# Fitting a minibinder to a TF-B3 domain

An exposed protein strand poses a mixed chemical problem. Its backbone needs hydrogen bond partners, its nonpolar side chains favor burial, and its charges resist losing water. The target here, a TF-B3 domain-containing protein from Salicaceae, presented all three at a site where nonpolar residues lay among lysines.

Target sequence: MEVLMEKKLSQTDIEYRLAFPTSSLRAFPMPEGETAVYFEATDTLENEWNFRLSIRGENDRYTKPVITGDWLQFVRDKGLKVGDKIFLTREEGVNGVRYSIRAERKIFKVWANVQ

Starting minibinder, 72 residues: EREIEIDGDVRVRITWRNGVVTARFNWGNLLVEVRQSFVNMSEEEAIREVEKFLRGVIRELREEEEEEKALQ

The two are predicted to dock like this:
Amino acid sequence: MEVLMEKKLSQTDIEYRLAFPTSSLRAFPMPEGETAVYFEATDTLENEWNFRLSIRGENDRYTKPVITGDWLQFVRDKGLKVGDKIFLTREEGVNGVRYSIRAERKIFKVWANVQ
Amino acid sequence: EREIEIDGDVRVRITWRNGVVTARFNWGNLLVEVRQSFVNMSEEEAIREVEKFLRGVIRELREEEEEEKALQ
Repeated sequence: MEVLMEKKLSQTDIEYRLAFPTSSLRAFPMPEGETAVYFEATDTLENEWNFRLSIRGENDRYTKPVITGDWLQFVRDKGLKVGDKIFLTREEGVNGVRYSIRAERKIFKVWANVQ
Repeated sequence: EREIEIDGDVRVRITWRNGVVTARFNWGNLLVEVRQSFVNMSEEEAIREVEKFLRGVIRELREEEEEEKALQ
């Protein structure tokens, strides 16, 4: 199991799109010339979400990956807030690659799972 | 596995394994899990310490709910 992303959500993540770390793009090999890939992720209640990972250039030398697709619907469904932590994981199994998504909310000294 | 009840309404599932207490309870759509390790302490003493901690967590959860209602 590989953790592709572990981050606290910003206001921009809640309102527009989820920023995705460039270092984790290796887990989503894109065919040459493609700027987006769709993948399904399963949440802790076994619901499936169809996310879109795309590369968005903000300068001449770099692309900045973002996740869209079902992302804002996921935010609304789970009631996610600024500061909640998101985990996106990848697992290679006998039937291919599987992606999972989950969220945690900090309650003082404890991180609770948002289901 | 055992179960305790806090404040008459919060049911907490507790396990004790190899000096580690794991406690779980639900709060709305949150699943709260606490895991703490204890050295040279009986099961009963360790569970009592975790219960004290959980009473603090629950108090904070209730205070947050009251604050959110006040902002509506």

All structures and effects on binding were computed, not measured.

In the starting model, the binder's fourth strand ran alongside the end of the target chain. Binder Asn29 and Leu31 formed backbone hydrogen bonds with target Gln115 and Asn113, respectively. Side chains from that strand and the binder's helix covered a largely nonpolar patch including target Ile107, Phe108 and Val110, while binder Glu68 formed a salt bridge with target Lys81. Each mutant was made from the running best and compared with it.

## The third strand and the helix

The Asn26Arg mutant roughly matched the starting design in predicted affinity and was not kept. On the binder's third strand, asparagine and arginine alike only grazed target Gln115, so the added length and charge apparently found no useful partner.

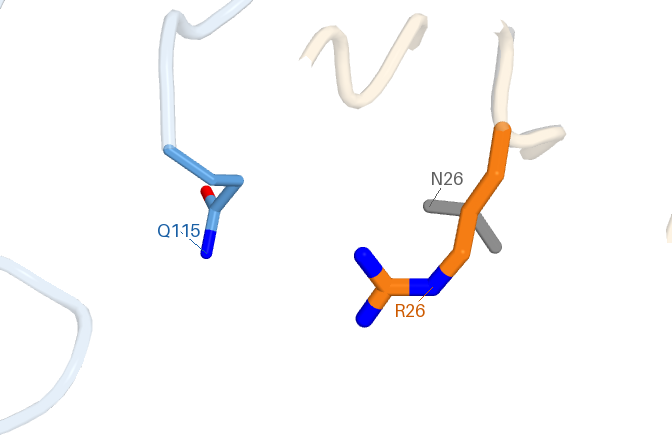
Asn26Arg is shown near target Gln115, with the old side chain gray, the new one orange and the target residue blue. The close-ups each come from a single predicted structure, whose polar contacts are dashed; the text follows the consensus of the predictions, so the two can differ.

Glu64Met raised predicted affinity and became the running best. The glutamate, on the binder's helix, had made no consistent contact with the target, whereas methionine rested against target Ile107. A flexible, nonpolar side chain probably covered this hydrocarbon surface better than a carboxylate, which is costly to remove from water.

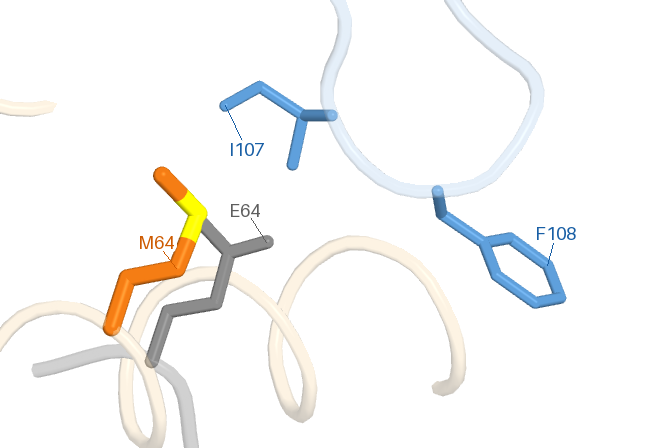
Glu64Met is shown with target Ile107 and Phe108.

Within the binder, Glu60Phe greatly decreased predicted affinity and was discarded. Glu60, one helical turn from Met64, had leaned against target Ile107 and Phe108, but the mutant could not be placed reliably on the target. Nonpolar neighbors evidently did not guarantee that a bulky ring would fit.

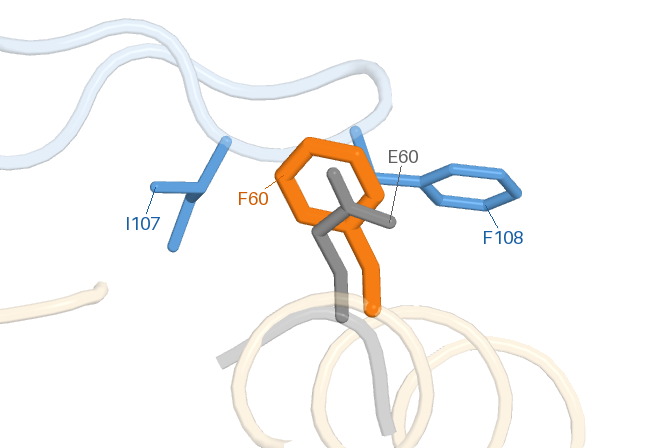
Glu60Phe is shown with target Ile107 and Phe108.

## The fourth strand and its preceding loop

Put simply, Leu31Phe was predicted to leave the binder sticking much as before, and leucine stayed. Phenylalanine preserved the backbone hydrogen bond to target Asn113 and the contact with target Gln115. It also lay against Asn113, but that extra contact with a polar residue seemed to add little.

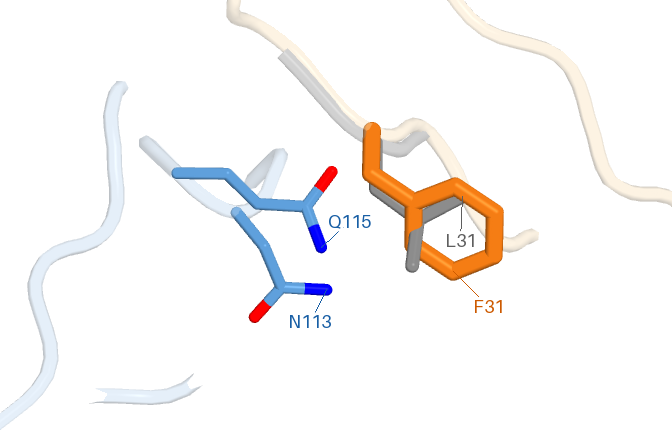
Leu31Phe is shown with target Asn113 and Gln115.

The computed verdict on Leu30Ala was strongly detrimental, and it was dropped. Leucine had reached from the fourth strand to target Ile107 and Val114; with alanine, no dependable complex emerged. Trimming the side chain to a methyl group probably left a gap between nonpolar surfaces.

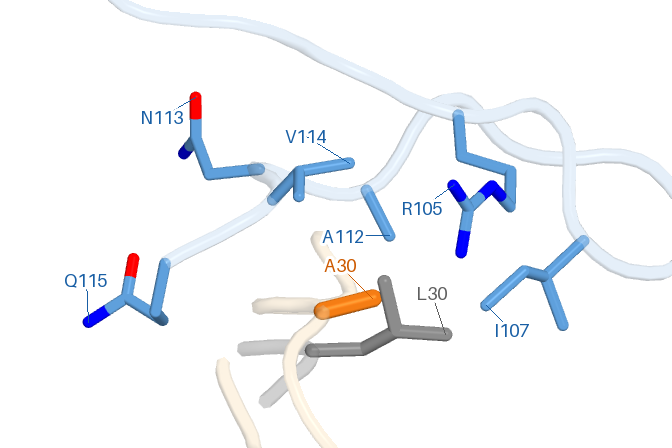
Leu30Ala is shown among target residues including Ile107, Ala112 and Val114.

Applied to the running best, Asn29Glu was predicted to be highly detrimental to binding and was set aside. This loop asparagine had hydrogen bonded to the backbone of target Lys78, besides pairing its own backbone with target Gln115. The mutant's placement was uncertain. An amide can donate a hydrogen bond whereas a carboxylate cannot, which may explain the loss, although length and charge also changed.

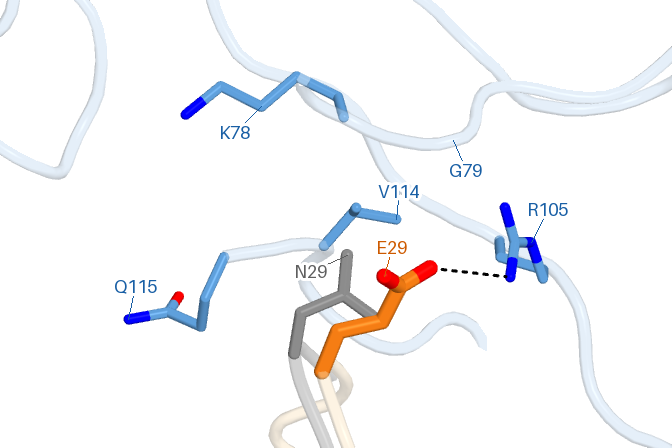
Asn29Glu is shown among target residues including Lys78, Gly79 and Gln115.

The Leu31Ala mutant approximately matched the running best in predicted affinity and was not adopted. Alanine retained both the backbone bond to target Asn113 and the contact with target Gln115. Successive side chains on a strand point in opposite directions, which probably explains why binder position 31 tolerated a truncation that position 30 did not.

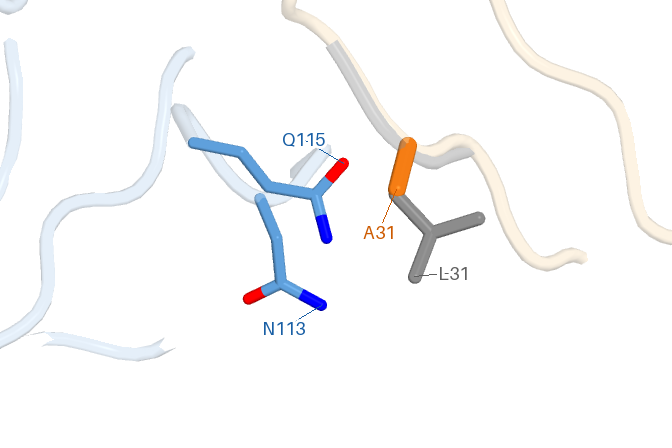
Leu31Ala is shown with target Asn113 and Gln115.

Leu30Ile sent predicted affinity sharply up and joined Met64 in the running best. Leucine had touched target Ile107 and Val114, whereas isoleucine kept only Ile107, so the contacts did not explain the gain. Isoleucine branches close to the backbone and generally favors strands; it may have steadied this one while keeping the nonpolar bulk that alanine lacked.

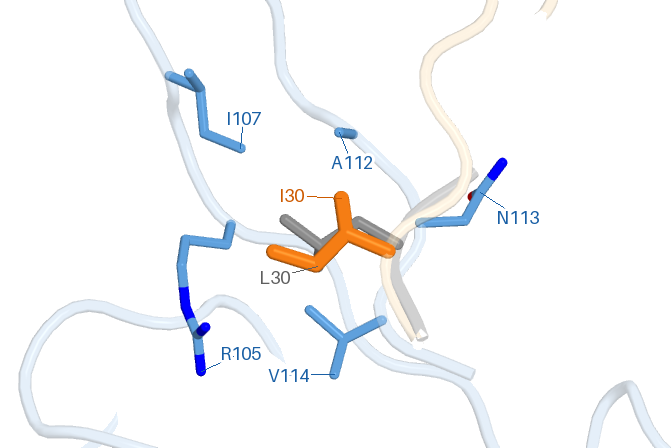
Leu30Ile is shown among target residues including Ile107, Ala112 and Val114.

## Around the target's loop lysines

Within the binder's helix, Phe53Leu increased predicted affinity and was carried forward. Both side chains met target Phe108, Lys109 and Val110, and the differences appeared elsewhere. Binder Val57 gained contact with target Ile107 and Val110, while binder Ile30 shifted from target Ile107 to Val114. The smaller leucine perhaps allowed the helix to settle more snugly against the patch.

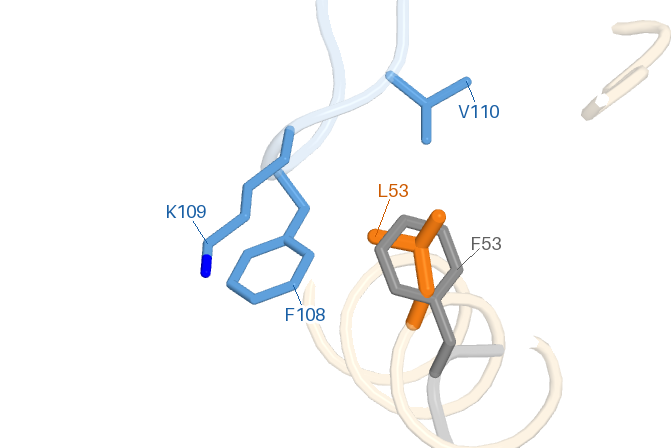
Phe53Leu is shown with target Phe108, Lys109 and Val110.

In short, Gln36Arg left the modelled binder holding about as tightly as before, and it was not kept. Glutamine, on the fourth strand, had no lasting target contact, and arginine merely brushed target Lys109 and Val110. Neither offered its positive charge a complementary partner.

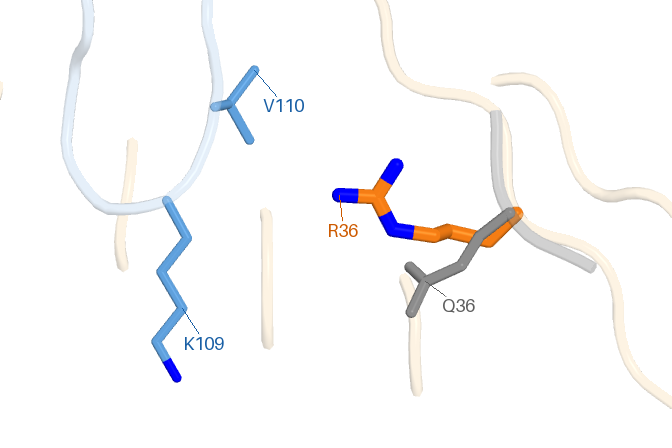
Gln36Arg is shown with target Lys109 and Val110.

The computed effect of Glu68Asp was inconsequential, so glutamate remained. Both acids formed a salt bridge from the binder's helix to target Lys81. The flexible lysine could presumably accommodate a partner shorter by one methylene group.

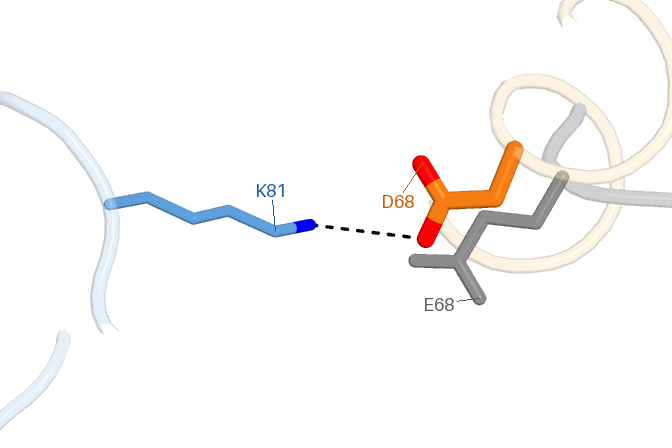
Glu68Asp is shown with target Lys81.

## The helix face and the strand pairing

Applied to the running best, Glu60Leu was predicted to be very damaging to binding and was rejected. In the running best, Glu60 lay against target Ile107 and Phe108 and also hydrogen bonded to the Phe108 backbone. The mutant gave no trustworthy bound arrangement. Leucine, like phenylalanine, offered nonpolar surface but no side-chain acceptor, suggesting that glutamate's polar tip mattered.

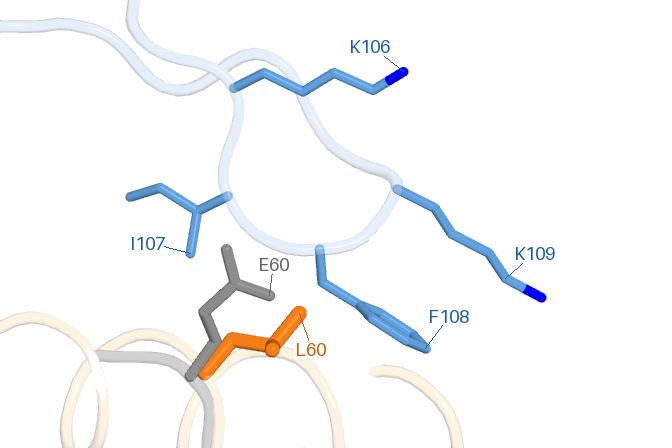
Glu60Leu is overlaid on the earlier design's pose, with target Lys106, Ile107, Phe108 and Lys109.

The Leu31Asn mutant was about level with the running best in predicted affinity, and leucine was retained. Asparagine kept the backbone bond to target Asn113, added another hydrogen bond to that residue and lost the contact with target Gln115. Since leucine, phenylalanine, alanine and asparagine fared alike, this position probably contributed mainly through its backbone.

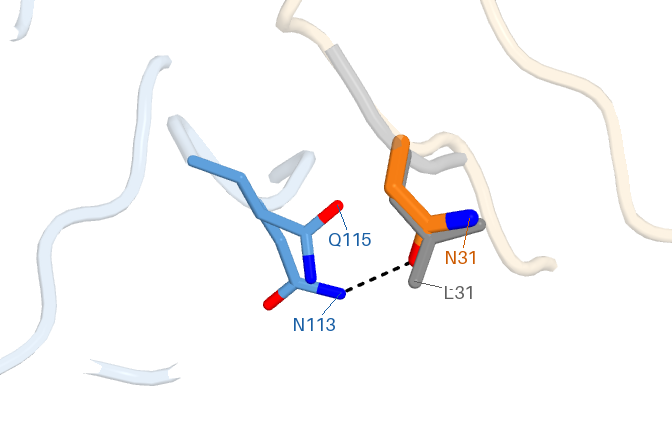
Leu31Asn is shown with target Asn113 and Gln115.

Leu61Lys brought predicted affinity steeply down and was discarded. The helical leucine had nestled against target Ile107, but the mutant found no convincing position on the target. Lysine probably brought a charge into a nonpolar contact, at a site already rich in positive residues.

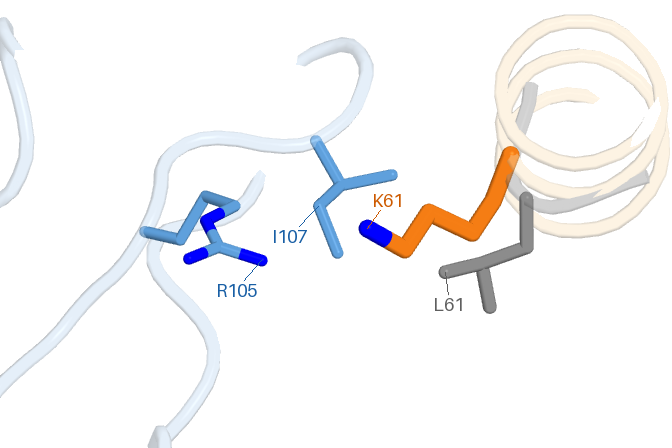
Leu61Lys is overlaid on the earlier design's pose, with target Arg105 and Ile107.

Within the binder, Glu60Asp greatly reduced predicted affinity and was not kept. Glutamate's contacts with target Ile107 and Phe108 gave way to a complex too uncertain to interpret. Aspartate preserved the charge, so the likely problem was reach: a shorter chain might neither cover those residues nor bond to the Phe108 backbone. The same shortening had been harmless at binder position 68.

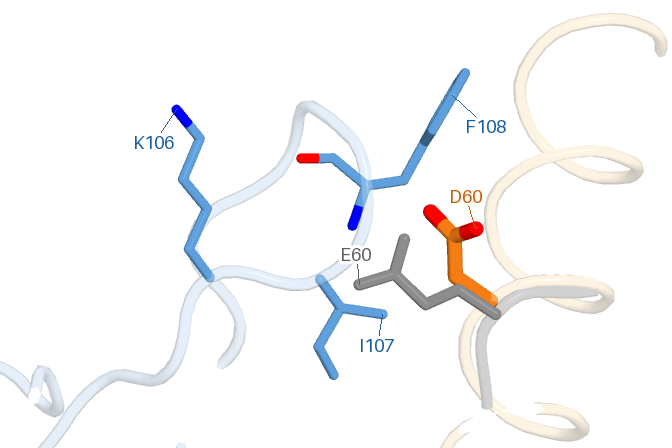
Glu60Asp is overlaid on the earlier design's pose, with target Lys106, Ile107 and Phe108.

Applied to the running best, Leu61Trp was predicted to be severely detrimental to binding and was dropped. Leucine had contacted target Ile107, whereas the tryptophan mutant had no well-defined placement. Its large ring probably crowded the interface. Together with the lysine result, this suggested a need for both nonpolar character and moderate size.

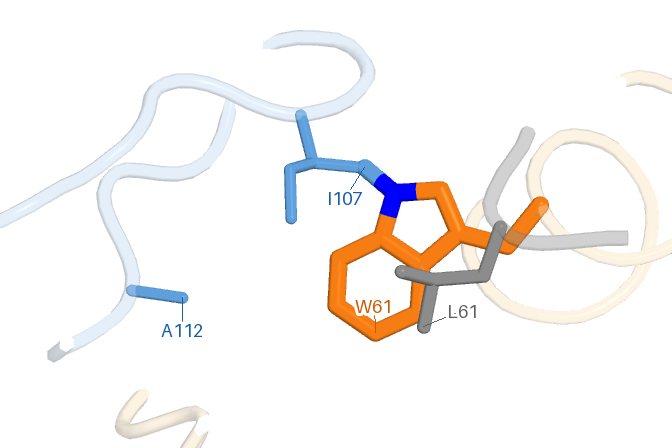
Leu61Trp is shown with target Ile107 and Ala112.

## The whole interface

The best design overall was Leu30Ile+Phe53Leu+Glu64Met. It was predicted to bind far better than the starting design, and its interface was modelled with confidence.

Final sequence: EREIEIDGDVRVRITWRNGVVTARFNWGNILVEVRQSFVNMSEEEAIREVEKLLRGVIRELREMEEEEKALQ

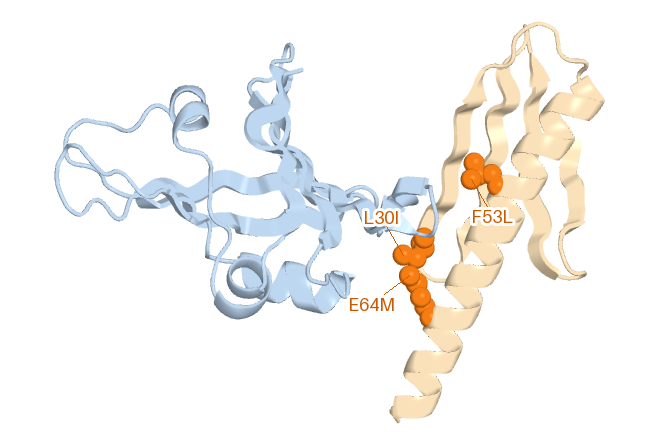
The final complex is shown with the target pale blue, the binder pale orange and the side chains of Leu30Ile+Phe53Leu+Glu64Met as orange spheres.

The predictions favored a binder that paired its backbone with target Asn113 and Gln115 and covered target Ile107, Phe108, Val110 and Val114 with nonpolar side chains of moderate size. On the binder, this meant isoleucine at 30, leucine at 53 and 61, and methionine at 64. Binder Val34 and Val57 completed that surface but were never varied.

They also favored particular polar side chains facing the target's backbone: binder Asn29 for target Lys78, and binder Glu60 for target Phe108. Binder position 68 accepted either acid, and the replacements tried at 26, 31 and 36 made little difference. The changes to avoid, by these predictions, were glutamate at 29, truncation at 30, a nonpolar or shorter side chain at 60, and a positive charge or large ring at 61.